A nanobody against an Actinomycetota [ribosomal protein bS18]-alanine N-acetyltransferase

Target sequence: MIKNISVCNLKMAKELEEIENEIFTTAWPSETIKQKINNKEFKYWVYKKNDKLVAYLGVQFINDFIEILGIGVIKEYRKNGIAGELMNELLDFFNKSSYLKIILEVRESNDTAKNLYTKLGFNKISKRKNYYKNEDADIYLKEKVYV

Starting nanobody, numbered sequentially rather than by an antibody scheme: EVQLVESGGGLVQPGGSLRLSCAASGFDFEYTDMYWVRQAPGKGLEWVATIYSYLGITYYVDSVKGRFTISRDNAKKSLYLQMNSLRAEDTAVYYCARPDPGDGRPGFPPYGPDYRGQGTLVTVSS

All structures and outcomes here were computed predictions, not laboratory measurements.

The first variant, R105S, replaced a CDR3 arginine that formed a salt bridge with the target's Glu20, hydrogen-bonded to its Thr26 backbone and lay against its Trp28. Carrying R105S, the nanobody was predicted to bind far worse than the starting design, which remained the incumbent. No reliable pose emerged, probably because serine has neither the charge nor the reach for those contacts.

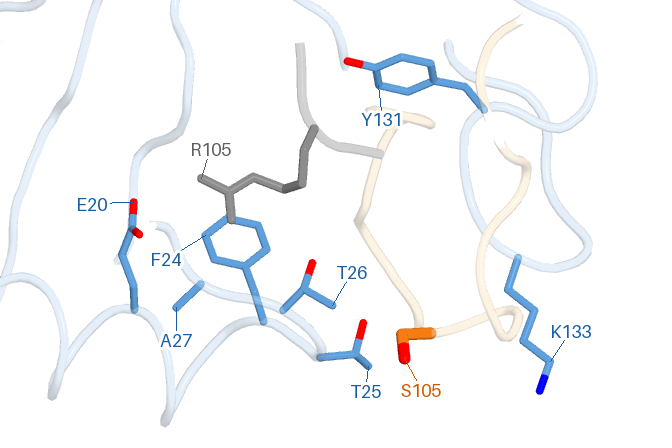
R105S laid onto the earlier pose near target Glu20 and Thr26, with the old side chain gray, the new one orange and target residues blue. In every panel, a dashed line is a polar contact in that particular model; the discussion ignores those that don't recur across predictions.

F108Q replaced a CDR3 phenylalanine resting on target Trp28. Its predicted effect on binding was negligible, and it was not kept. Glutamine also rested on Trp28, suggesting that this contact did not require a ring.

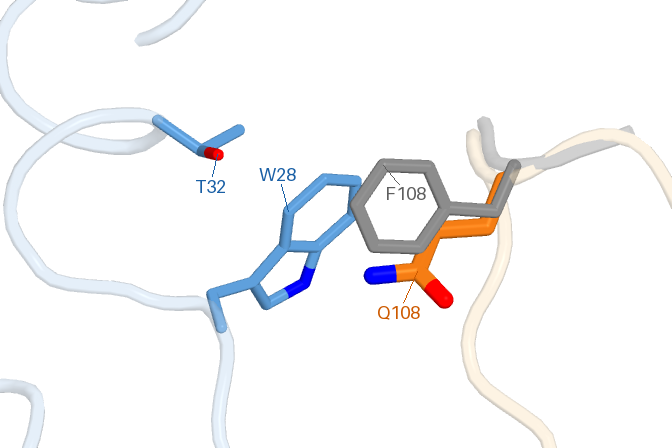
F108Q beside target Trp28 and Thr32.

D103G removed a CDR3 side chain that only grazed target Thr26 and Tyr131. With this replacement, the incumbent was outperformed in predicted binding, and the variant took its place. Gly103 merely brushed Tyr131, but the backbone of binder Phe108 gained a hydrogen bond to target Gln60. Glycine's flexibility may have let the loop settle more favorably.

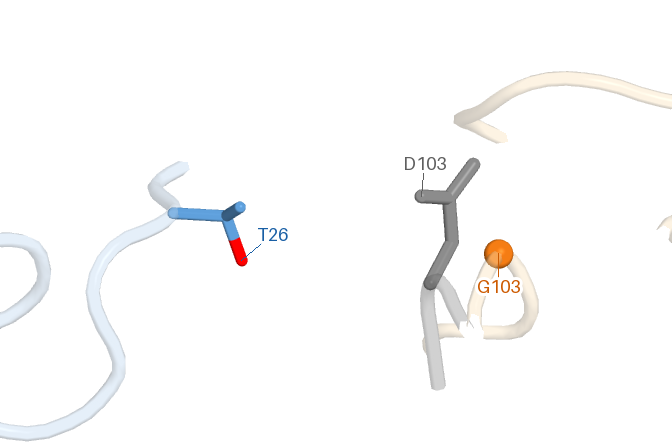
D103G beside target Thr26.

P101G replaced a CDR3 proline in marginal contact with target Asn130. The variant was modelled as a worse binder than the incumbent. Gly101 made a backbone hydrogen bond with target Lys133, while binder Gly102 lost its own with Asn130. The rigid proline had perhaps helped to position its neighbor.

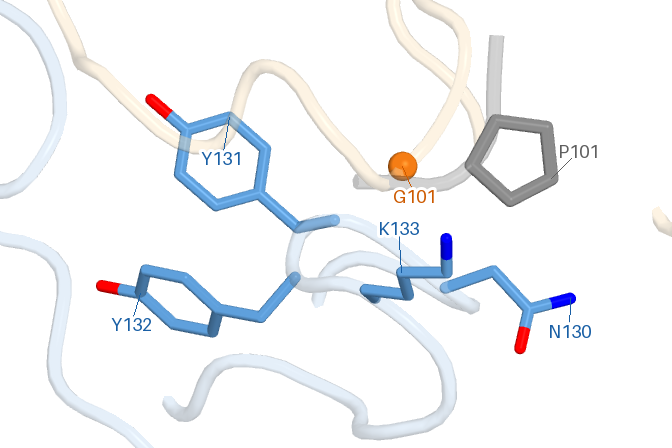
P101G near target Asn130 and Lys133.

In CDR2, Y52I replaced a tyrosine that hydrogen-bonded to target Glu67 and lay against both that residue and target Ile103. Carrying Y52I, the nanobody was expected to bind worse than the incumbent. Isoleucine only skimmed target Arg128, to which binder Tyr54 lost its hydrogen bond. The shorter, apolar side chain apparently could not stand in for the ring and its hydroxyl.

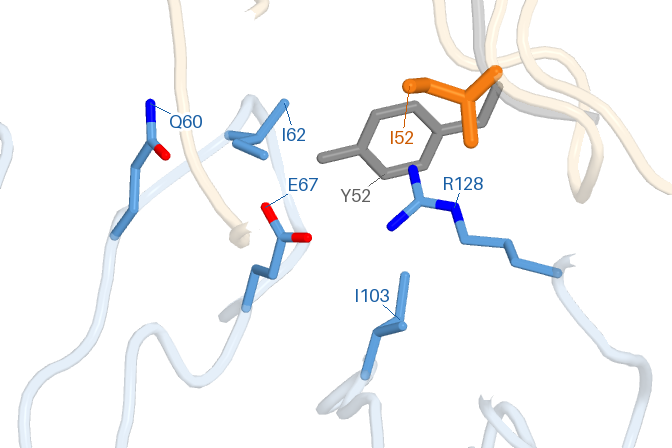
Y52I among target Glu67, Ile103 and Arg128.

L55S changed a CDR2 leucine nestled against target Phe65, Ile125 and Leu141. The computed effect on binding was strongly unfavorable. Serine found no lasting contact, the pose shifted, and binder Tyr54 no longer lay against target Arg128. A small polar residue was probably unable to cover this hydrophobic patch.

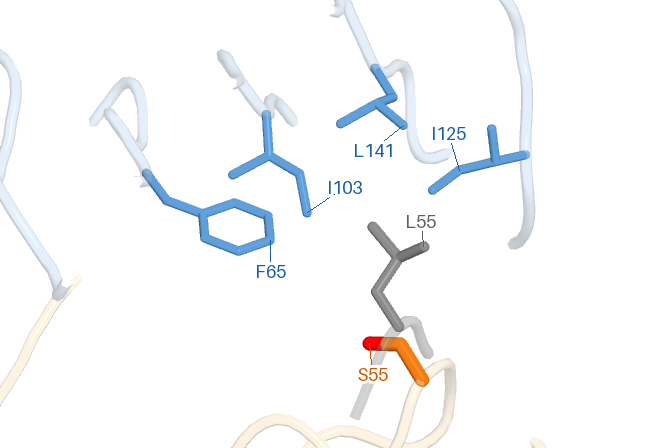
L55S facing target Phe65, Ile125 and Leu141.

In CDR1, D33N neutralized an aspartate that formed a salt bridge with target Arg128. The prediction left the incumbent the better binder by far. The variant could not be placed with confidence. Because asparagine nearly matches aspartate in shape, the missing charge was the likely cause.

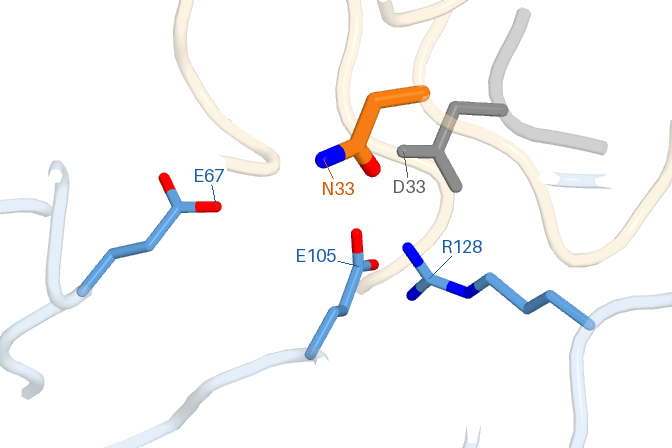
D33N near target Glu67, Glu105 and Arg128.

G104Q added a side chain to a CDR3 glycine that lightly touched target Tyr131. Toward the target, this variant was predicted to be a worse binder than the incumbent. Gln104 leaned on Tyr131, and binder Phe108 met target Trp28 but lost its backbone hydrogen bond to target Gln60. Accommodating a long side chain may have disturbed the loop.

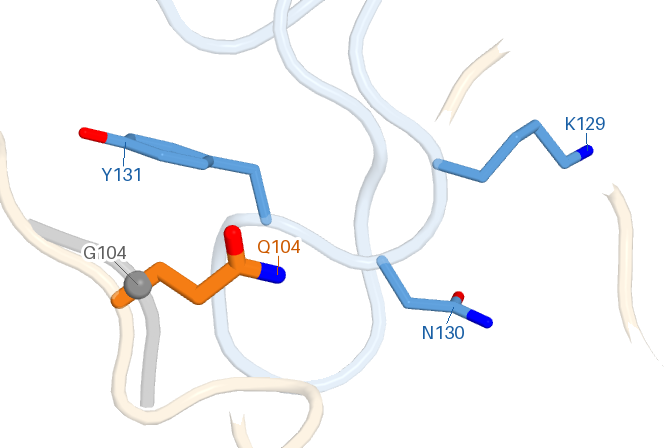
G104Q beside target Asn130 and Tyr131.

P101G/P106G replaced two CDR3 prolines, the first grazing target Asn130 and the second seated against target Glu67, Leu69, Glu105 and Tyr131. Carrying both, the nanobody was computed to bind worse than the incumbent. The Gly106 backbone bonded to target Gln60, and binder Gly103 and Gly104 to Tyr131, but hydrogen bonds from binder Gly102, Arg105 and Phe108 disappeared. The loop may have become too flexible, although the role of P106G was unclear because P101G alone had also been unfavorable.

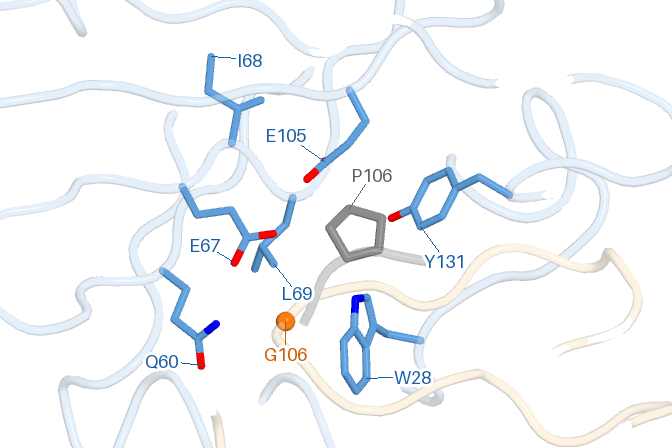
P106G among target Gln60, Glu67, Leu69 and Tyr131.

G104K put lysine in place of the glycine bordering target Tyr131. Its predicted effect on binding was severely unfavorable. Lysine scarcely touched Tyr131, binder Gly102 and Arg105 lost their hydrogen bonds to target Asn130 and Thr26, and binder Pro106 left target Leu69. As with glutamine, length seemed to unsettle the loop, and positive charge may have added to the cost.

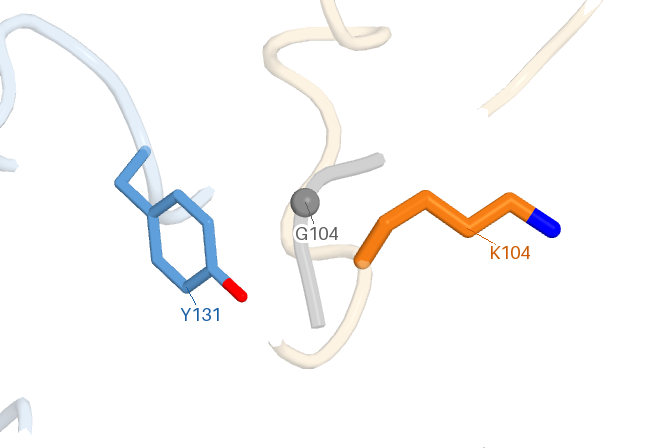
G104K beside target Tyr131.

F108Q was then tried in the design containing Gly103, where the Phe108 backbone hydrogen-bonded to target Gln60. The incumbent was surpassed in predicted binding, and the replacement was kept. Gln108 retained that bond, while binder Tyr59 gained a hydrogen bond to target Glu41 and binder Arg105 met target Phe24. Since the same replacement had earlier been neutral, its benefit appeared to depend on D103G.

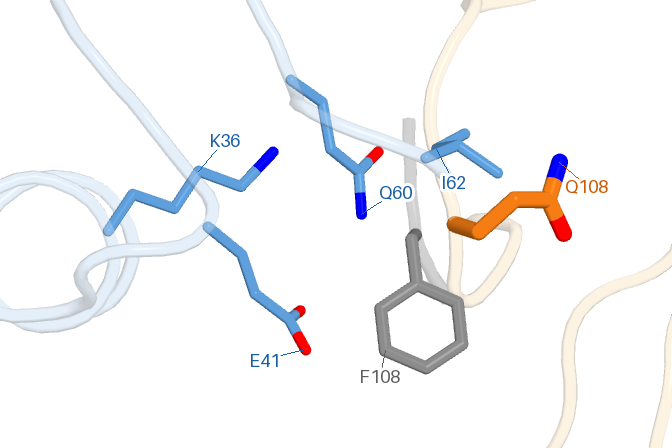
F108Q near target Glu41 and Gln60.

G102F/P106Y altered a CDR3 glycine whose backbone bonded to target Asn130 and Lys133, and the proline lying on target Glu67 and Leu69. The variant was modelled as a far worse binder than the incumbent. It had no dependable pose. The aromatic rings may have crowded the loop, but neither could be blamed individually.

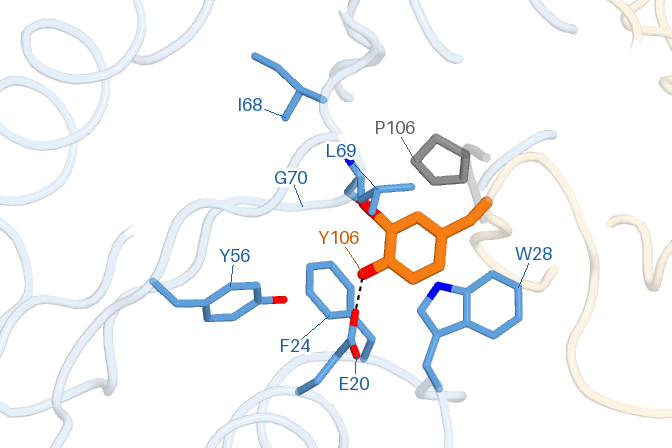
P106Y near target Phe24, Trp28 and Leu69.

Y54F/D114F changed residues in two loops. In CDR2, Tyr54 lay against target Ile103, Ser126, Arg128 and Ile139 and hydrogen-bonded to Arg128, whereas Asp114 in CDR3 had no consistent target contact. Carrying both replacements, the nanobody was predicted to bind better and became the incumbent. Phe54 kept the packing without the hydrogen bond, and Phe114 found no regular partner. Binder Tyr31 gained a backbone bond with target Lys129, while binder Gly102 lost that with target Lys133. Phenylalanine may suit the partly hydrophobic site at position 54, but neither replacement could be credited alone.

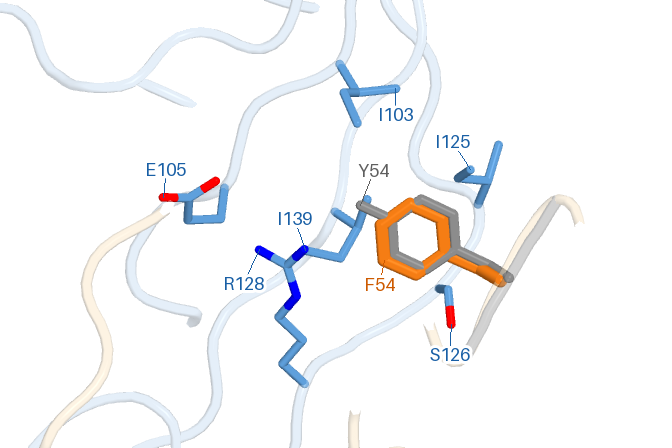
Y54F among target Ile103, Ser126, Arg128 and Ile139.

D28L/D33W replaced two CDR1 aspartates, the first touching target Lys129 and the second paired with target Arg128. The computed effect on binding was strongly unfavorable. No trustworthy pose was found. Given the result for D33N, losing the salt bridge could have sufficed, leaving the effect of D28L unknown.

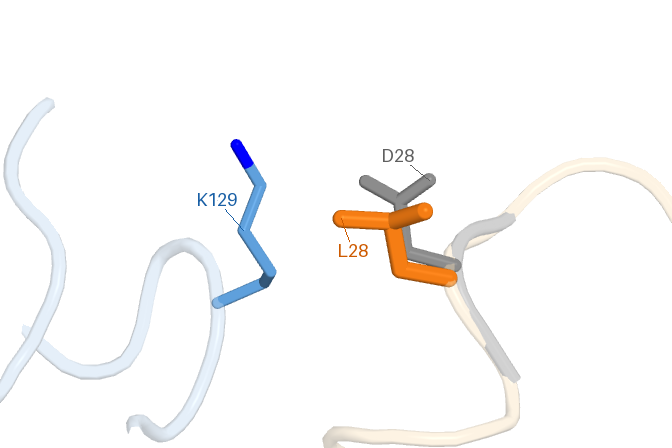
D28L laid onto the earlier pose beside target Lys129.

G104A added a methyl group to the glycine that now shared a backbone hydrogen bond with target Tyr131. The incumbent was roughly matched in predicted binding and was retained. Alanine rested on Tyr131, and binder Gly102 took over the backbone bonding to it, while binder Thr58 lost its bond to target Asn63. The position seemed to have room for a small side chain, though not for glutamine or lysine.

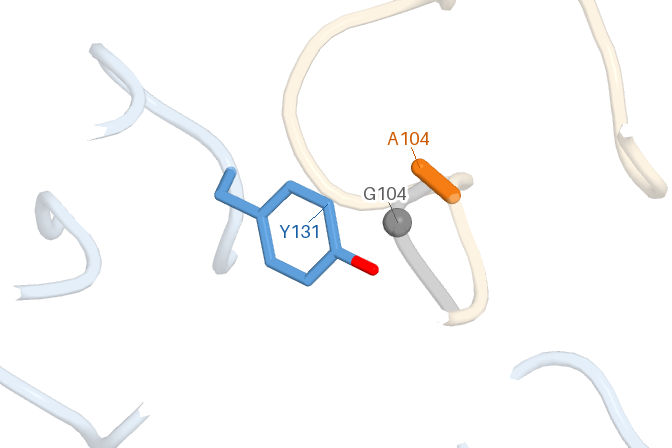
G104A beside target Tyr131.

F54V/R105V replaced the ring lying on target Ile103, Ser126, Arg128 and Ile139, and the arginine engaging target Glu20, Thr26, Trp28 and Tyr131. This variant was expected to be a far worse binder than the incumbent. Its placement was uncertain, as with R105S, so losing the arginine may have been enough, whatever F54V contributed.

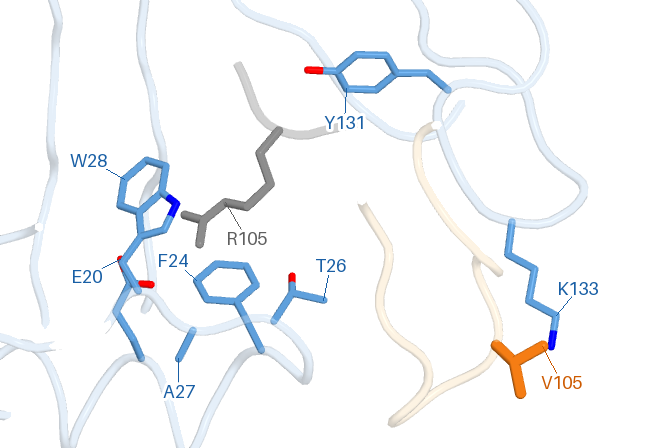
R105V laid onto the earlier pose near target Glu20, Thr26 and Trp28.

Y59H replaced the CDR2 tyrosine that hydrogen-bonded to target Glu41. Carrying Y59H, the nanobody was predicted to bind much like the incumbent, which stayed. Histidine preserved the bond and touched target Ile62, apparently serving as a comparable polar ring.

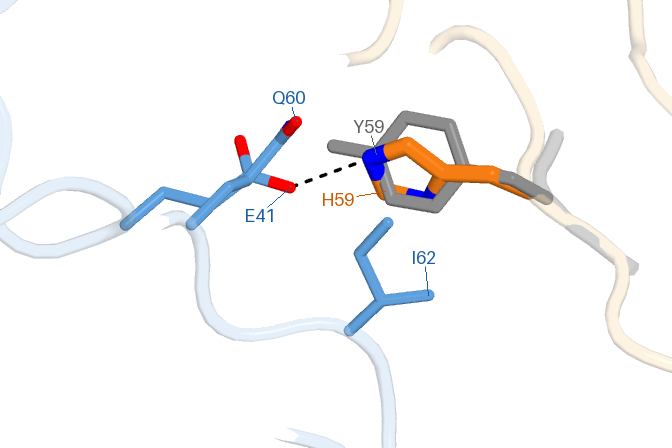
Y59H near target Glu41 and Ile62.

Y59N exchanged the same partner of target Glu41 for a small amide. Its modelled effect on binding was essentially null, and it was not adopted. Asparagine touched target Ile62 without bonding to Glu41, suggesting that this bond was dispensable.

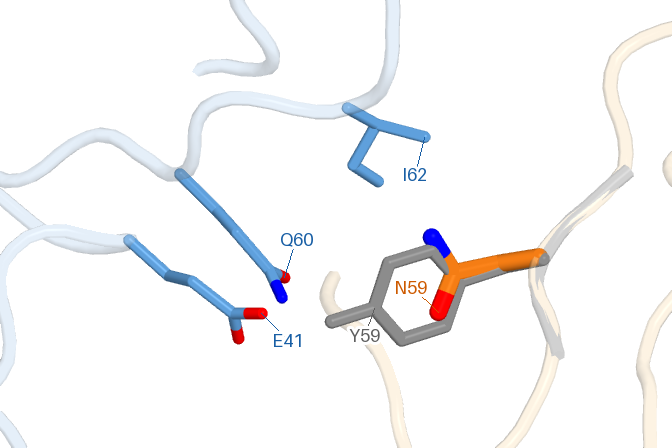
Y59N near target Glu41 and Ile62.

The best design overall carried Y54F/D103G/F108Q/D114F and was predicted to bind far better than the starting nanobody, with a confidently modelled interface.

Final sequence: EVQLVESGGGLVQPGGSLRLSCAASGFDFEYTDMYWVRQAPGKGLEWVATIYSFLGITYYVDSVKGRFTISRDNAKKSLYLQMNSLRAEDTAVYYCARPDPGGGRPGQPPYGPFYRGQGTLVTVSS

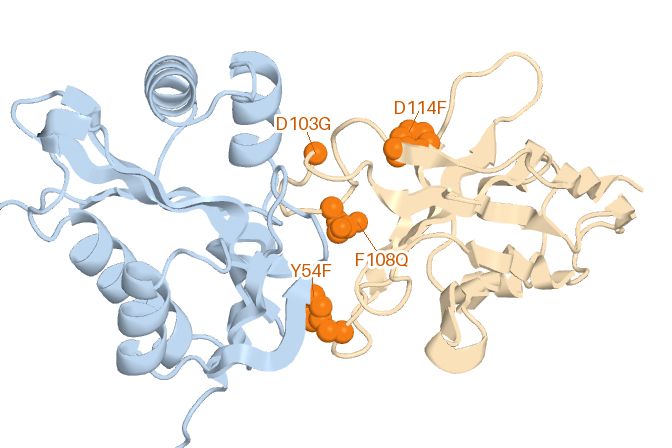
The final complex, with the target pale blue, the binder pale orange and side chains that differ from the start as orange spheres.

The predictions favored a binder with two charged anchors, Asp33 for target Arg128 and Arg105 for target Glu20 and the nearby Thr26 and Trp28. In CDR2 they favored Tyr52 bonding to target Glu67, a ring at position 54, which needed no hydroxyl, and hydrophobic Leu55 against target Phe65, Ile125 and Leu141. Binder position 59 tolerated histidine or asparagine.

In CDR3, where many contacts ran through the backbone, the preferred loop kept Pro101, Gly102 and Pro106, combined Gly103 with Gln108, and had glycine or alanine at position 104. Binder positions 28, 54, 102, 106 and 114 were never changed alone, so their preferences remained less certain. The predictions argued against neutralizing either anchor, trading Tyr52 or Leu55 for a smaller residue of different polarity, loosening Pro101 to glycine, or placing a long side chain at position 104.